User: The target is plasmid replication protein RepB from Gammaproteobacteria: MEIRILRELYHEGLLKKASVVPAPMEQDRWLLVFERLNGAQEKITRARTDQEKVYKRINGALVDAREIGFKSVTVEFQ

The starting antibody Fv, numbered sequentially along its heavy (HC) and light (LC) chains: VH: EVQLQQSGAELVKPGASVKISCKASGYTYTDYSMNWVKQSRGKSLEWIGYIFYLIGSTNYNQRFKGKATLTVDKSSSTAYIQLNSLTSEDSAVYYCARVEIYGDTINIYWGQGTSVTVSS VL: DIVMTQTTSSLSASLGDRVTISCRASQDVDKRVNWYQQKPDGTVKLLLYYADNLESGVPSRFSGSGSGTDYSLTISNLEPEDIATYYCQQKQSHPKTFGGGTKLEIK

Predicted structure:
């Protein structure tokens, strides 16, 4: 989902939480995931693509979560 | 394409209550908010509040607390607004507006409006 | 409550003209402004969100601008289907509030 659409989801109250999680099978890579009211997950994609955004650093994910409007983010280490 | 169908016009006496329905046609996604909006003749639109269809939690404009009650009936895929203790000030057109954001699209579907006339 | 003011209640223009509809908030709304079109038959649709983001399927002759307290909708190259009333809405703070509307008529 594009960041501009996630911003609208957040502001309409339709996102419960943002989390930074390890990317599956990729060492030192991170995903930014969002939980909807129904428990489904949304992931940020690069603009005008269906490619999930994979972050090399947690800080890049935090900047995007703040841009969407989140005041706090859960980081999961595993 | 979702179409919202609202119940028909109401002509009622002061002190009565009315219940307006708003139903989606066809297949529907459930993770959305249903907003309600009042439009008085010759006046602006007023936001009444919304209900999250899936979880049933509500958010009201303070001006409509006690006047309006928002509910959903998941068995019929229908949202409702109940207006109580009607006065001439409640005469207006009432719209439902569904905010559904799915698959990189923002879908705000509006019902056709329901006219409520309160006359003595 | 945040008051949204559309000072122009009615506006008349010719086909092909460019018109700008203004909306002023009583306090900073951080671009959290939607624009709606209400046709004469009562049908309403979203035109713009976040002040200047064009909704999918809306013609590119519609555009938005603004920040802080001052916002505008611009319609270029007016077409007959643009006969409508245009409302701004802020959603920065609850309650969400609308402007008074600007009725557009085409000569």
């Amino acid at each position: 989902m594009e960041i501009r659409i996630l911003r609208e989801l957040y502001h309409e109250g339709l996102l419960k939480k943002a989390s930074v999680v390890p990317a599956p099978m990729e060492q030192d890579r991170w995903l930014l995931v969002f939980e909807r009211l129904n428990g489904a997950q949304e992931k940020i994609t690069r603009a005008r693509t269906d490619q999930e955004k994979v972050y090399k650093r947690i800080n890049g994910a935090l900047v995007d979560a703040r841009e969407i409007g989140f005041k706090s983010v859960t980081v999961e280490f595993q | 394409e979702v179409q919202l169908q609202q119940s028909g016009a109401e002509l009622v006496k002061p002190g009565a209550s009315v219940k307006i329905s708003c139903k989606a046609s066809g297949y529907t996604y459930t993770d959305y908010s249903m907003n309600w909006v009042k439009q008085s003749r010759g006046k602006s639109l007023e936001w009444i509040g919304y209900i999250f269809y899936l979880i049933g939690s509500t958010n009201y404009n303070q001006r409509f607390k006690g006047k309006a009650t928002l509910t959903v009936d998941k068995s019929s895929s229908t949202a409702y607004i109940q207006l109580n203790s009607l006065t001439s000030e409640d005469s207006a057109v009432y719209y439902c507006a569904r905010v559904e954001i799915y698959g990189d699209t923002i879908n705000i579907y509006w019902g056709q409006g329901t006219s409520v006339t309160v006359s003595s | 409550d945040i008051v949204m003011t559309q000072t122009t209640s009615s506006l008349s223009a010719s086909l092909g003209d460019r018109v700008t509809i203004s909306c002023r908030a009583s306090q900073d709304v951080d671009k959290r402004v939607n624009w709606y079109q209400q046709k004469p038959d009562g049908t309403v649709k979203l035109l713009l969100y976040y002040a200047d983001n064009l909704e999918s399927g809306v013609p590119s002759r519609f555009s938005g601008s603004g920040s802080g307290t001052d916002y505008s909708l611009t319609i270029s190259n007016l077409e007959p289907e643009d006969i409508a009333t245009y409302y701004c809405q802020q959603k920065q703070s609850h309650p969400k509030t609308f402007g008074g509307g600007t009725k557009l008529e085409i000569k």

Model: All structures and outcomes here are computed predictions, untested by experiment.

User: The first trial is HC I106P + LC Y50E. HC Ile106 touches target Ile5 and Glu8, and LC Tyr50 touches Arg7. Before I order it, does it hurt binding?

Model: Yes, predicted binding suffers. LC Glu50 forms a salt bridge with target Arg7 but sits near Glu8, which HC Pro106 no longer reaches. Charge repulsion and lost packing may outweigh the new bridge.

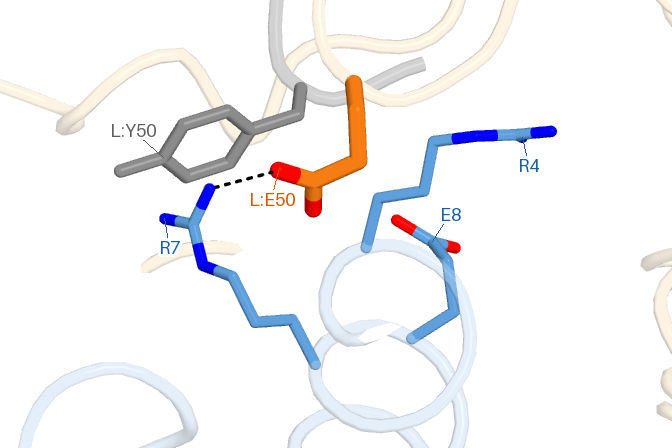
LC Y50E near target Arg4, Arg7 and Glu8, with the old side chain gray, the new orange and the target blue. The close-ups each come from a single predicted structure, whose polar contacts are dashed; the description keeps to bonds found in a majority of the models.

User: HC Asp31 pairs with target Arg36 and touches Asn38. HC Phe52 covers Gly13, Leu14 and Leu37, while HC Ile101 touches Glu8 and Leu9 and has a backbone hydrogen bond with Arg36. Does HC D31W + F52V + I101Y destabilize the association?

Model: Yes, predicted stability falls sharply. HC Trp31 and Tyr101 both reach target Leu9 and Leu14, while HC Val52 keeps only Gly13. The salt bridge and hydrogen bonds to Arg36 vanish, and added aromatic bulk apparently cannot compensate.

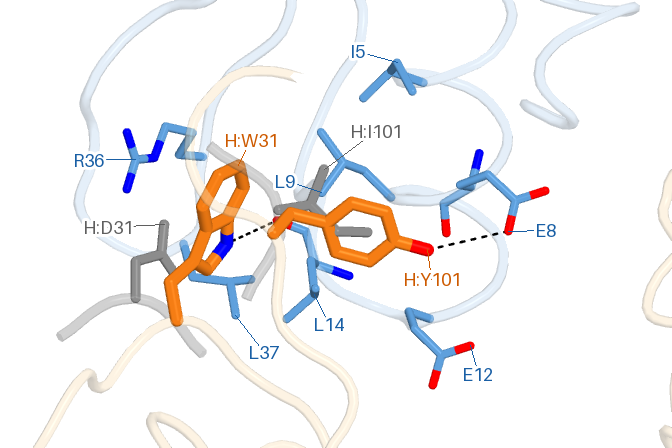
HC I101Y and D31W around target Glu8, Leu9, Leu14 and Arg36.

User: LC Tyr49 hydrogen-bonds to target Arg4 and touches Glu8, LC Tyr50 meets Arg7, and LC Lys96 pairs with Glu12. Could LC Y49R + Y50N + K96R weaken the interaction?

Model: Yes, it likely weakens it greatly, and no reliable complex is predicted. Placing LC Arg49 near target Arg4 may cause repulsion, though any of the substitutions could contribute.

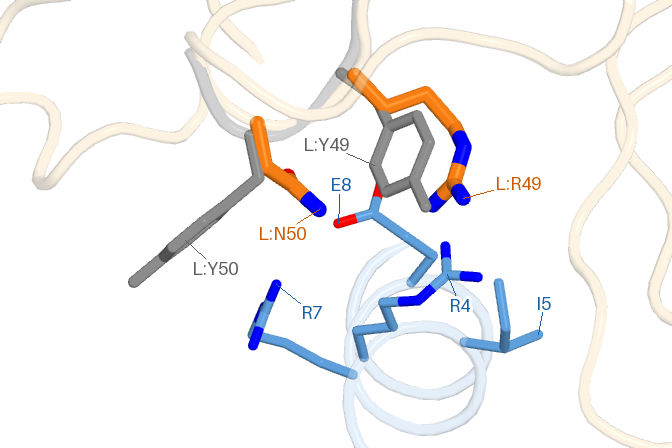
LC Y49R and Y50N, overlaid on the earlier pose, near target Arg4, Arg7 and Glu8.

User: HC Phe52 covers target Gly13, Leu14 and Leu37, while LC Tyr49 and Asn53 hydrogen-bond to Arg4 and Arg7. Does HC F52Y + LC Y49H + N53Q enhance affinity over the running best?

Model: No, predicted affinity is greatly diminished, and the placement is uncertain. An added hydroxyl may suit the target's leucines poorly, or the LC hydrogen bonds may be disturbed.

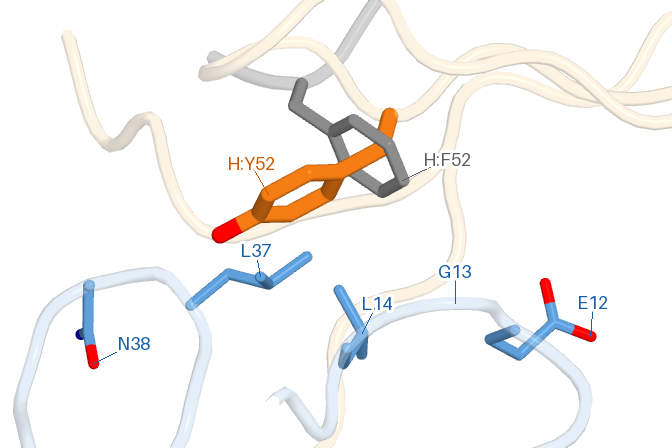
HC F52Y beside target Gly13, Leu14 and Leu37.

User: HC Tyr29 and Asp31 hold target Arg36, and HC Leu54 touches Asn38. Before I order HC Y29S + D31E + L54D, does it hurt binding?

Model: Yes, predicted binding suffers badly, with no dependable arrangement. Serine may be too short and glutamate too long to hold Arg36, while aspartate brings charge near target Leu37.

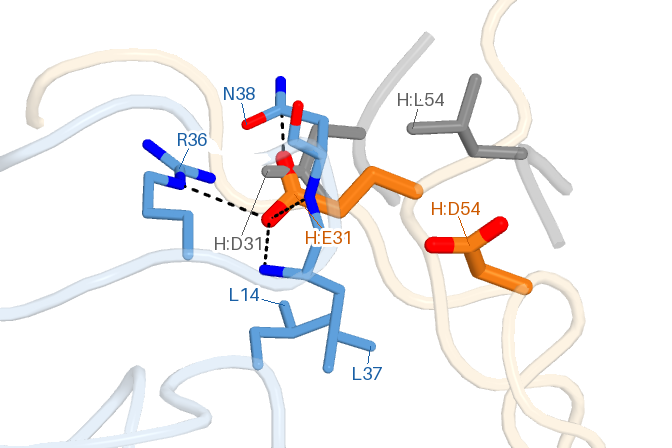
HC D31E and L54D near target Arg36, Leu37 and Asn38.

User: HC Ile55 grazes target Leu37, and HC Val99 lies against Glu12. Does HC I55E + V99S make the association less stable?

Model: Yes, much less stable in the prediction, which settles on no clear pose. A charge beside Leu37 or reduced cover over Glu12 could be responsible.

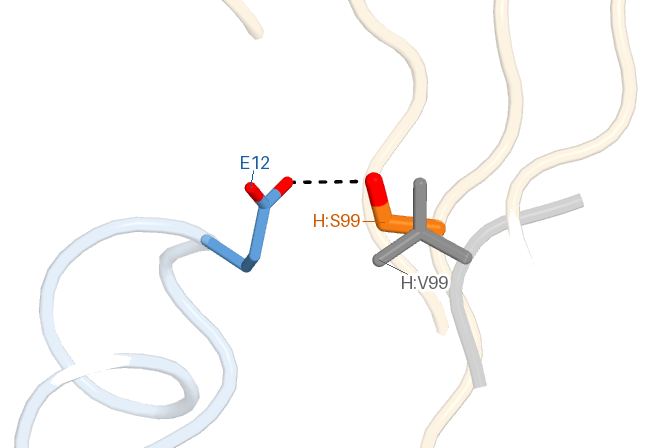
HC V99S beside target Glu12.

User: HC Leu54 touches target Asn38, and HC Tyr102 only brushes Arg36. Could HC L54I + Y102W weaken the interaction?

Model: Unlikely; predicted binding stays similar. HC Ile54 keeps the Asn38 contact, and HC Trp102 merely skims target Met1 and Arg36. Both swaps largely preserve the chemistry, which probably explains the tolerance.

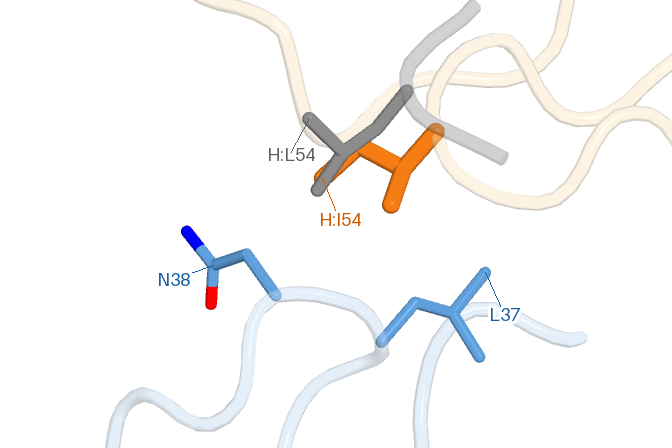
HC L54I beside target Leu37 and Asn38.

User: HC Leu54 meets target Asn38, HC Val99 meets Glu12, and HC Ser57 has no lasting contact. Does HC L54Y + S57L + V99Y enhance affinity?

Model: No, predicted affinity is comparable. Both tyrosines keep the old contacts, suggesting room for rings, and HC Leu57 stays clear. LC Arg32 gains a salt bridge with target Glu8, but packing along that helix thins.

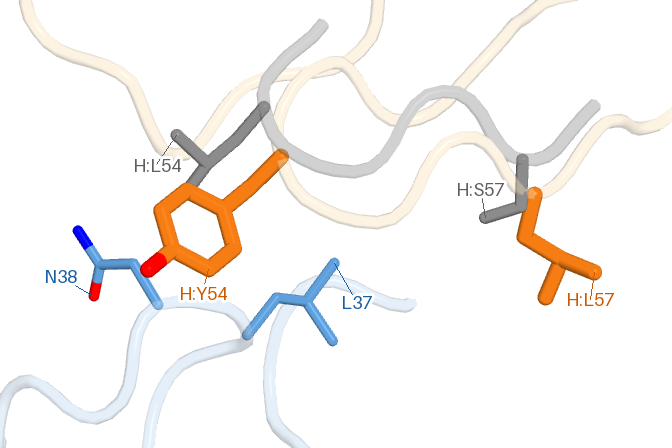
HC L54Y and S57L near target Leu37 and Asn38.

User: HC Ile55 grazes target Leu37, and framework residue LC Tyr49 meets Arg4 and Glu8. Before I order HC I55L + LC Y49K, does it hurt binding?

Model: Yes, predicted binding suffers severely, without a trustworthy pose. Every variant replacing LC Tyr49 fares this way, so its ring and hydroxyl probably matter, although it never changes alone.

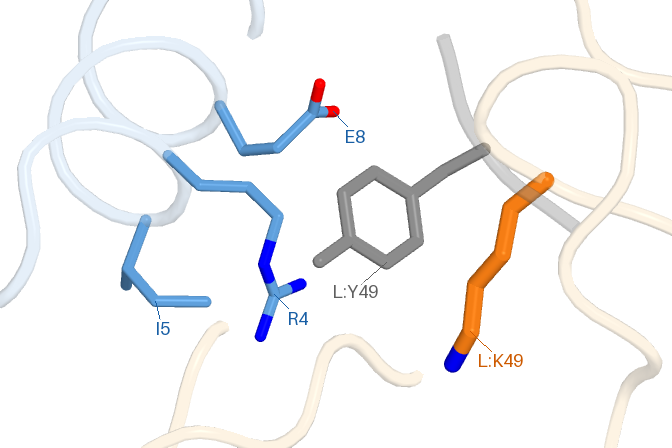
LC Y49K near target Arg4, Ile5 and Glu8.

User: HC Asp31 pairs with target Arg36. LC Lys91 pairs with Glu8 and Glu12 and has a backbone hydrogen bond with His11. Does HC D31I + LC K91G destabilize the association?

Model: Yes, predicted stability drops steeply, and the complex is poorly defined. Isoleucine cannot pair with Arg36, and glycine may loosen the LC loop. Either could explain it.

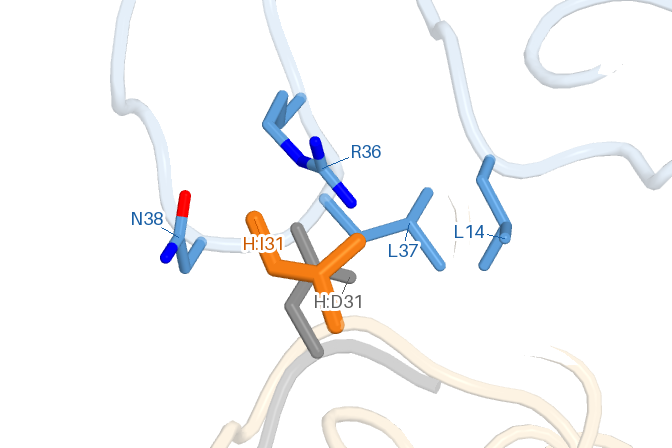
HC D31I, overlaid on the earlier pose, near target Arg36 and Asn38.

User: HC Tyr102 brushes target Arg36, and LC Tyr50 touches Arg7. HC Asp104 touches Met1 and hydrogen-bonds to Glu2's backbone, near the target's Asp50. Could HC Y102L + D104N + LC Y50H weaken the interaction?

Model: Unlikely; it is predicted to stay similar. HC Asn104 keeps the hydrogen bond without the charge and touches target Glu2 and Ile5. LC His50 still meets Arg7, but LC Asn53 lets go of it, and HC Leu102 makes no stable contact. Gains and losses may cancel.

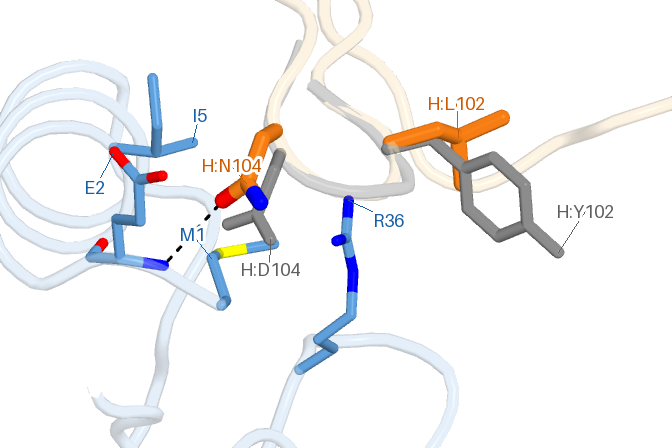
HC D104N and Y102L near target Met1, Glu2, Ile5 and Arg36.

User: HC Phe52 covers target Gly13, Leu14 and Leu37, and LC Gln92 grazes His11. Does HC F52L + LC Q92R enhance affinity over the running best?

Model: Yes, predicted affinity is enhanced, and this becomes the running best. HC Leu52 keeps target Gly13 and Leu37, while LC Arg92 still only grazes His11. HC Asn35 and Tyr50 gain hydrogen bonds to Glu12, though packing at Ile5, Arg7 and Glu8 thins. The smaller side chain may let the HC settle closer, but neither substitution is tested alone.

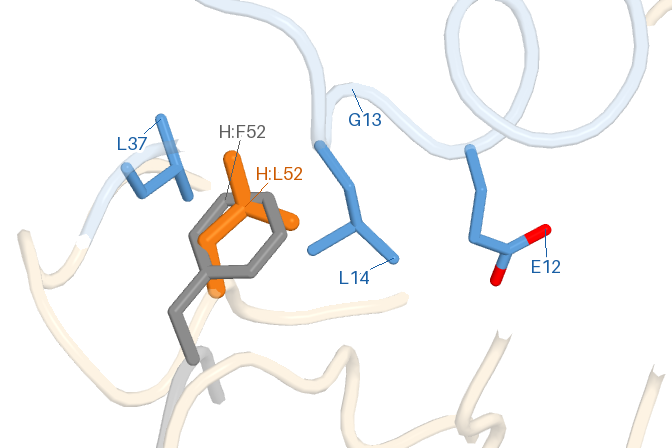
HC F52L near target Glu12, Gly13, Leu14 and Leu37.

User: Now HC Leu52 touches target Gly13 and Leu37, HC Asp104 meets Met1 and the like-charged Glu2, and LC Lys91 pairs with Glu8 and bonds to His11. Before I order HC L52T + D104N + LC K91L, does it hurt binding?

Model: No, it is predicted to help, making this the running best. HC Thr52 keeps both contacts, and HC Asn104 nestles against target Met1, Glu2 and Ile5. LC Leu91 gives up the salt bridge but retains its backbone bond with His11. HC Tyr50 and LC His94 gain bonds to the backbones of target Gly13 and His11. Less repulsion and a closer fit may both contribute.

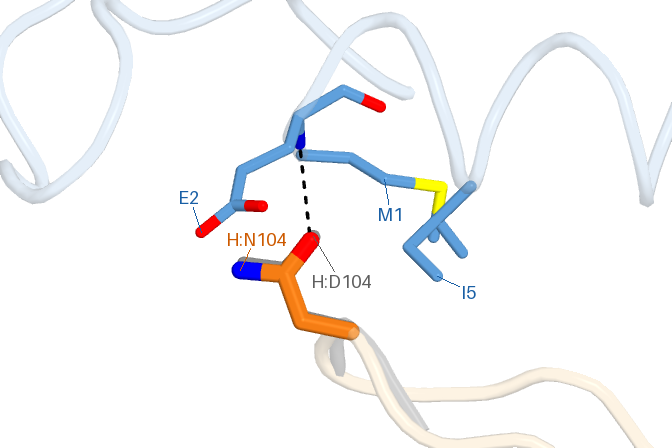
HC D104N against target Met1, Glu2 and Ile5.

User: In that design, HC Ile55 touches target Leu37, LC Asp30 pairs with Arg7, and LC Asn53 skims Arg4. Does HC I55N + LC D30K + N53T make the association less stable?

Model: No, predicted stability is about the same. HC Asn55 and LC Thr53 keep the old contacts, but LC Lys30 and Tyr50 both let go of target Arg7. Those bonds appear dispensable.

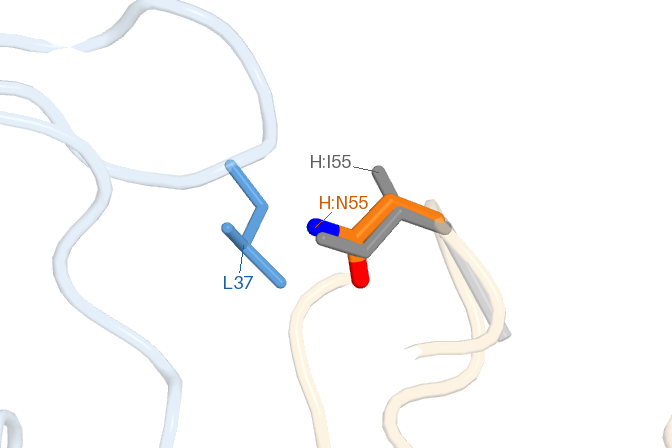
HC I55N beside target Leu37.

User: HC Ser57 and LC Glu55 have no persistent contacts, and LC Asn53 skims target Arg4. Could HC S57N + LC N53T + E55Q weaken the interaction?

Model: Unlikely; predicted binding stays similar. The contacts are unchanged, probably because these positions lie at or beyond the interface's edge.

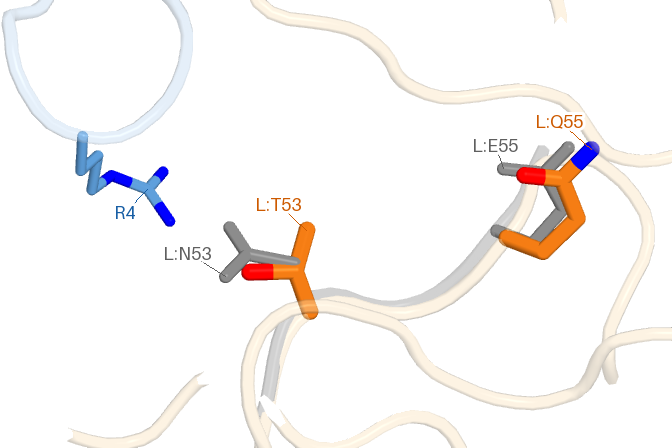
LC N53T and E55Q near target Arg4.

User: HC Ile55 touches target Leu37, and LC Asp30 pairs with Arg7. Does HC I55N + LC D30K enhance affinity over the running best?

Model: No, predicted affinity is comparable. HC Asn55 keeps Leu37, the same Arg7 bonds disappear, and LC Arg32 gains a hydrogen bond to target His11. The outcome matches the version with LC N53T, suggesting that substitution matters little.

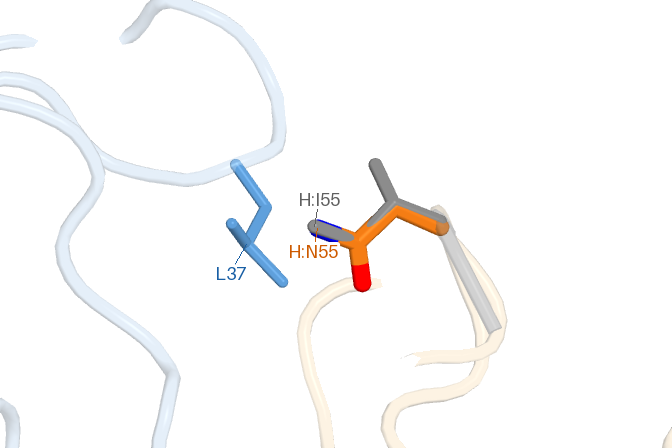
HC I55N next to target Leu37.

User: Which design is best overall, and what does this target want?

Model: The best carries HC F52T + D104N + LC K91L + Q92R. It has a confidently modelled interface and far better predicted binding than the start: VH: EVQLQQSGAELVKPGASVKISCKASGYTYTDYSMNWVKQSRGKSLEWIGYITYLIGSTNYNQRFKGKATLTVDKSSSTAYIQLNSLTSEDSAVYYCARVEIYGNTINIYWGQGTSVTVSS VL: DIVMTQTTSSLSASLGDRVTISCRASQDVDKRVNWYQQKPDGTVKLLLYYADNLESGVPSRFSGSGSGTDYSLTISNLEPEDIATYYCQQLRSHPKTFGGGTKLEIK

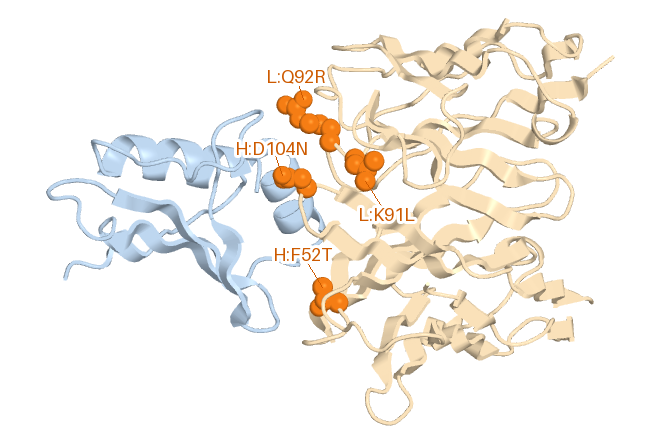
The final complex, target pale blue and binder pale orange, with side chains that differ from the start as orange spheres.

The predictions favor surrounding target Glu12 with hydrogen-bond donors, HC Ser33 and Asn35, plus a positive charge at LC Lys96. HC Tyr50 and LC His94 add bonds around target His11 and Gly13. Target Arg36 appears to want the short acidic HC Asp31, with aliphatic HC Ile101 bonding to it through the backbone while covering Glu8 and Leu9.

They also favor a compact side chain at HC 52, a neutral amide at HC 104 near target Glu2, and tyrosine at LC 49. LC 91 need not be charged, and HC 57, HC 102 and the salt bridge to target Arg7 look forgiving.

The things to avoid are replacing HC Asp31 or LC Tyr49, and adding acids near target Glu8 or Leu37. Since the substitutions come in groups, each of these preferences remains an inference.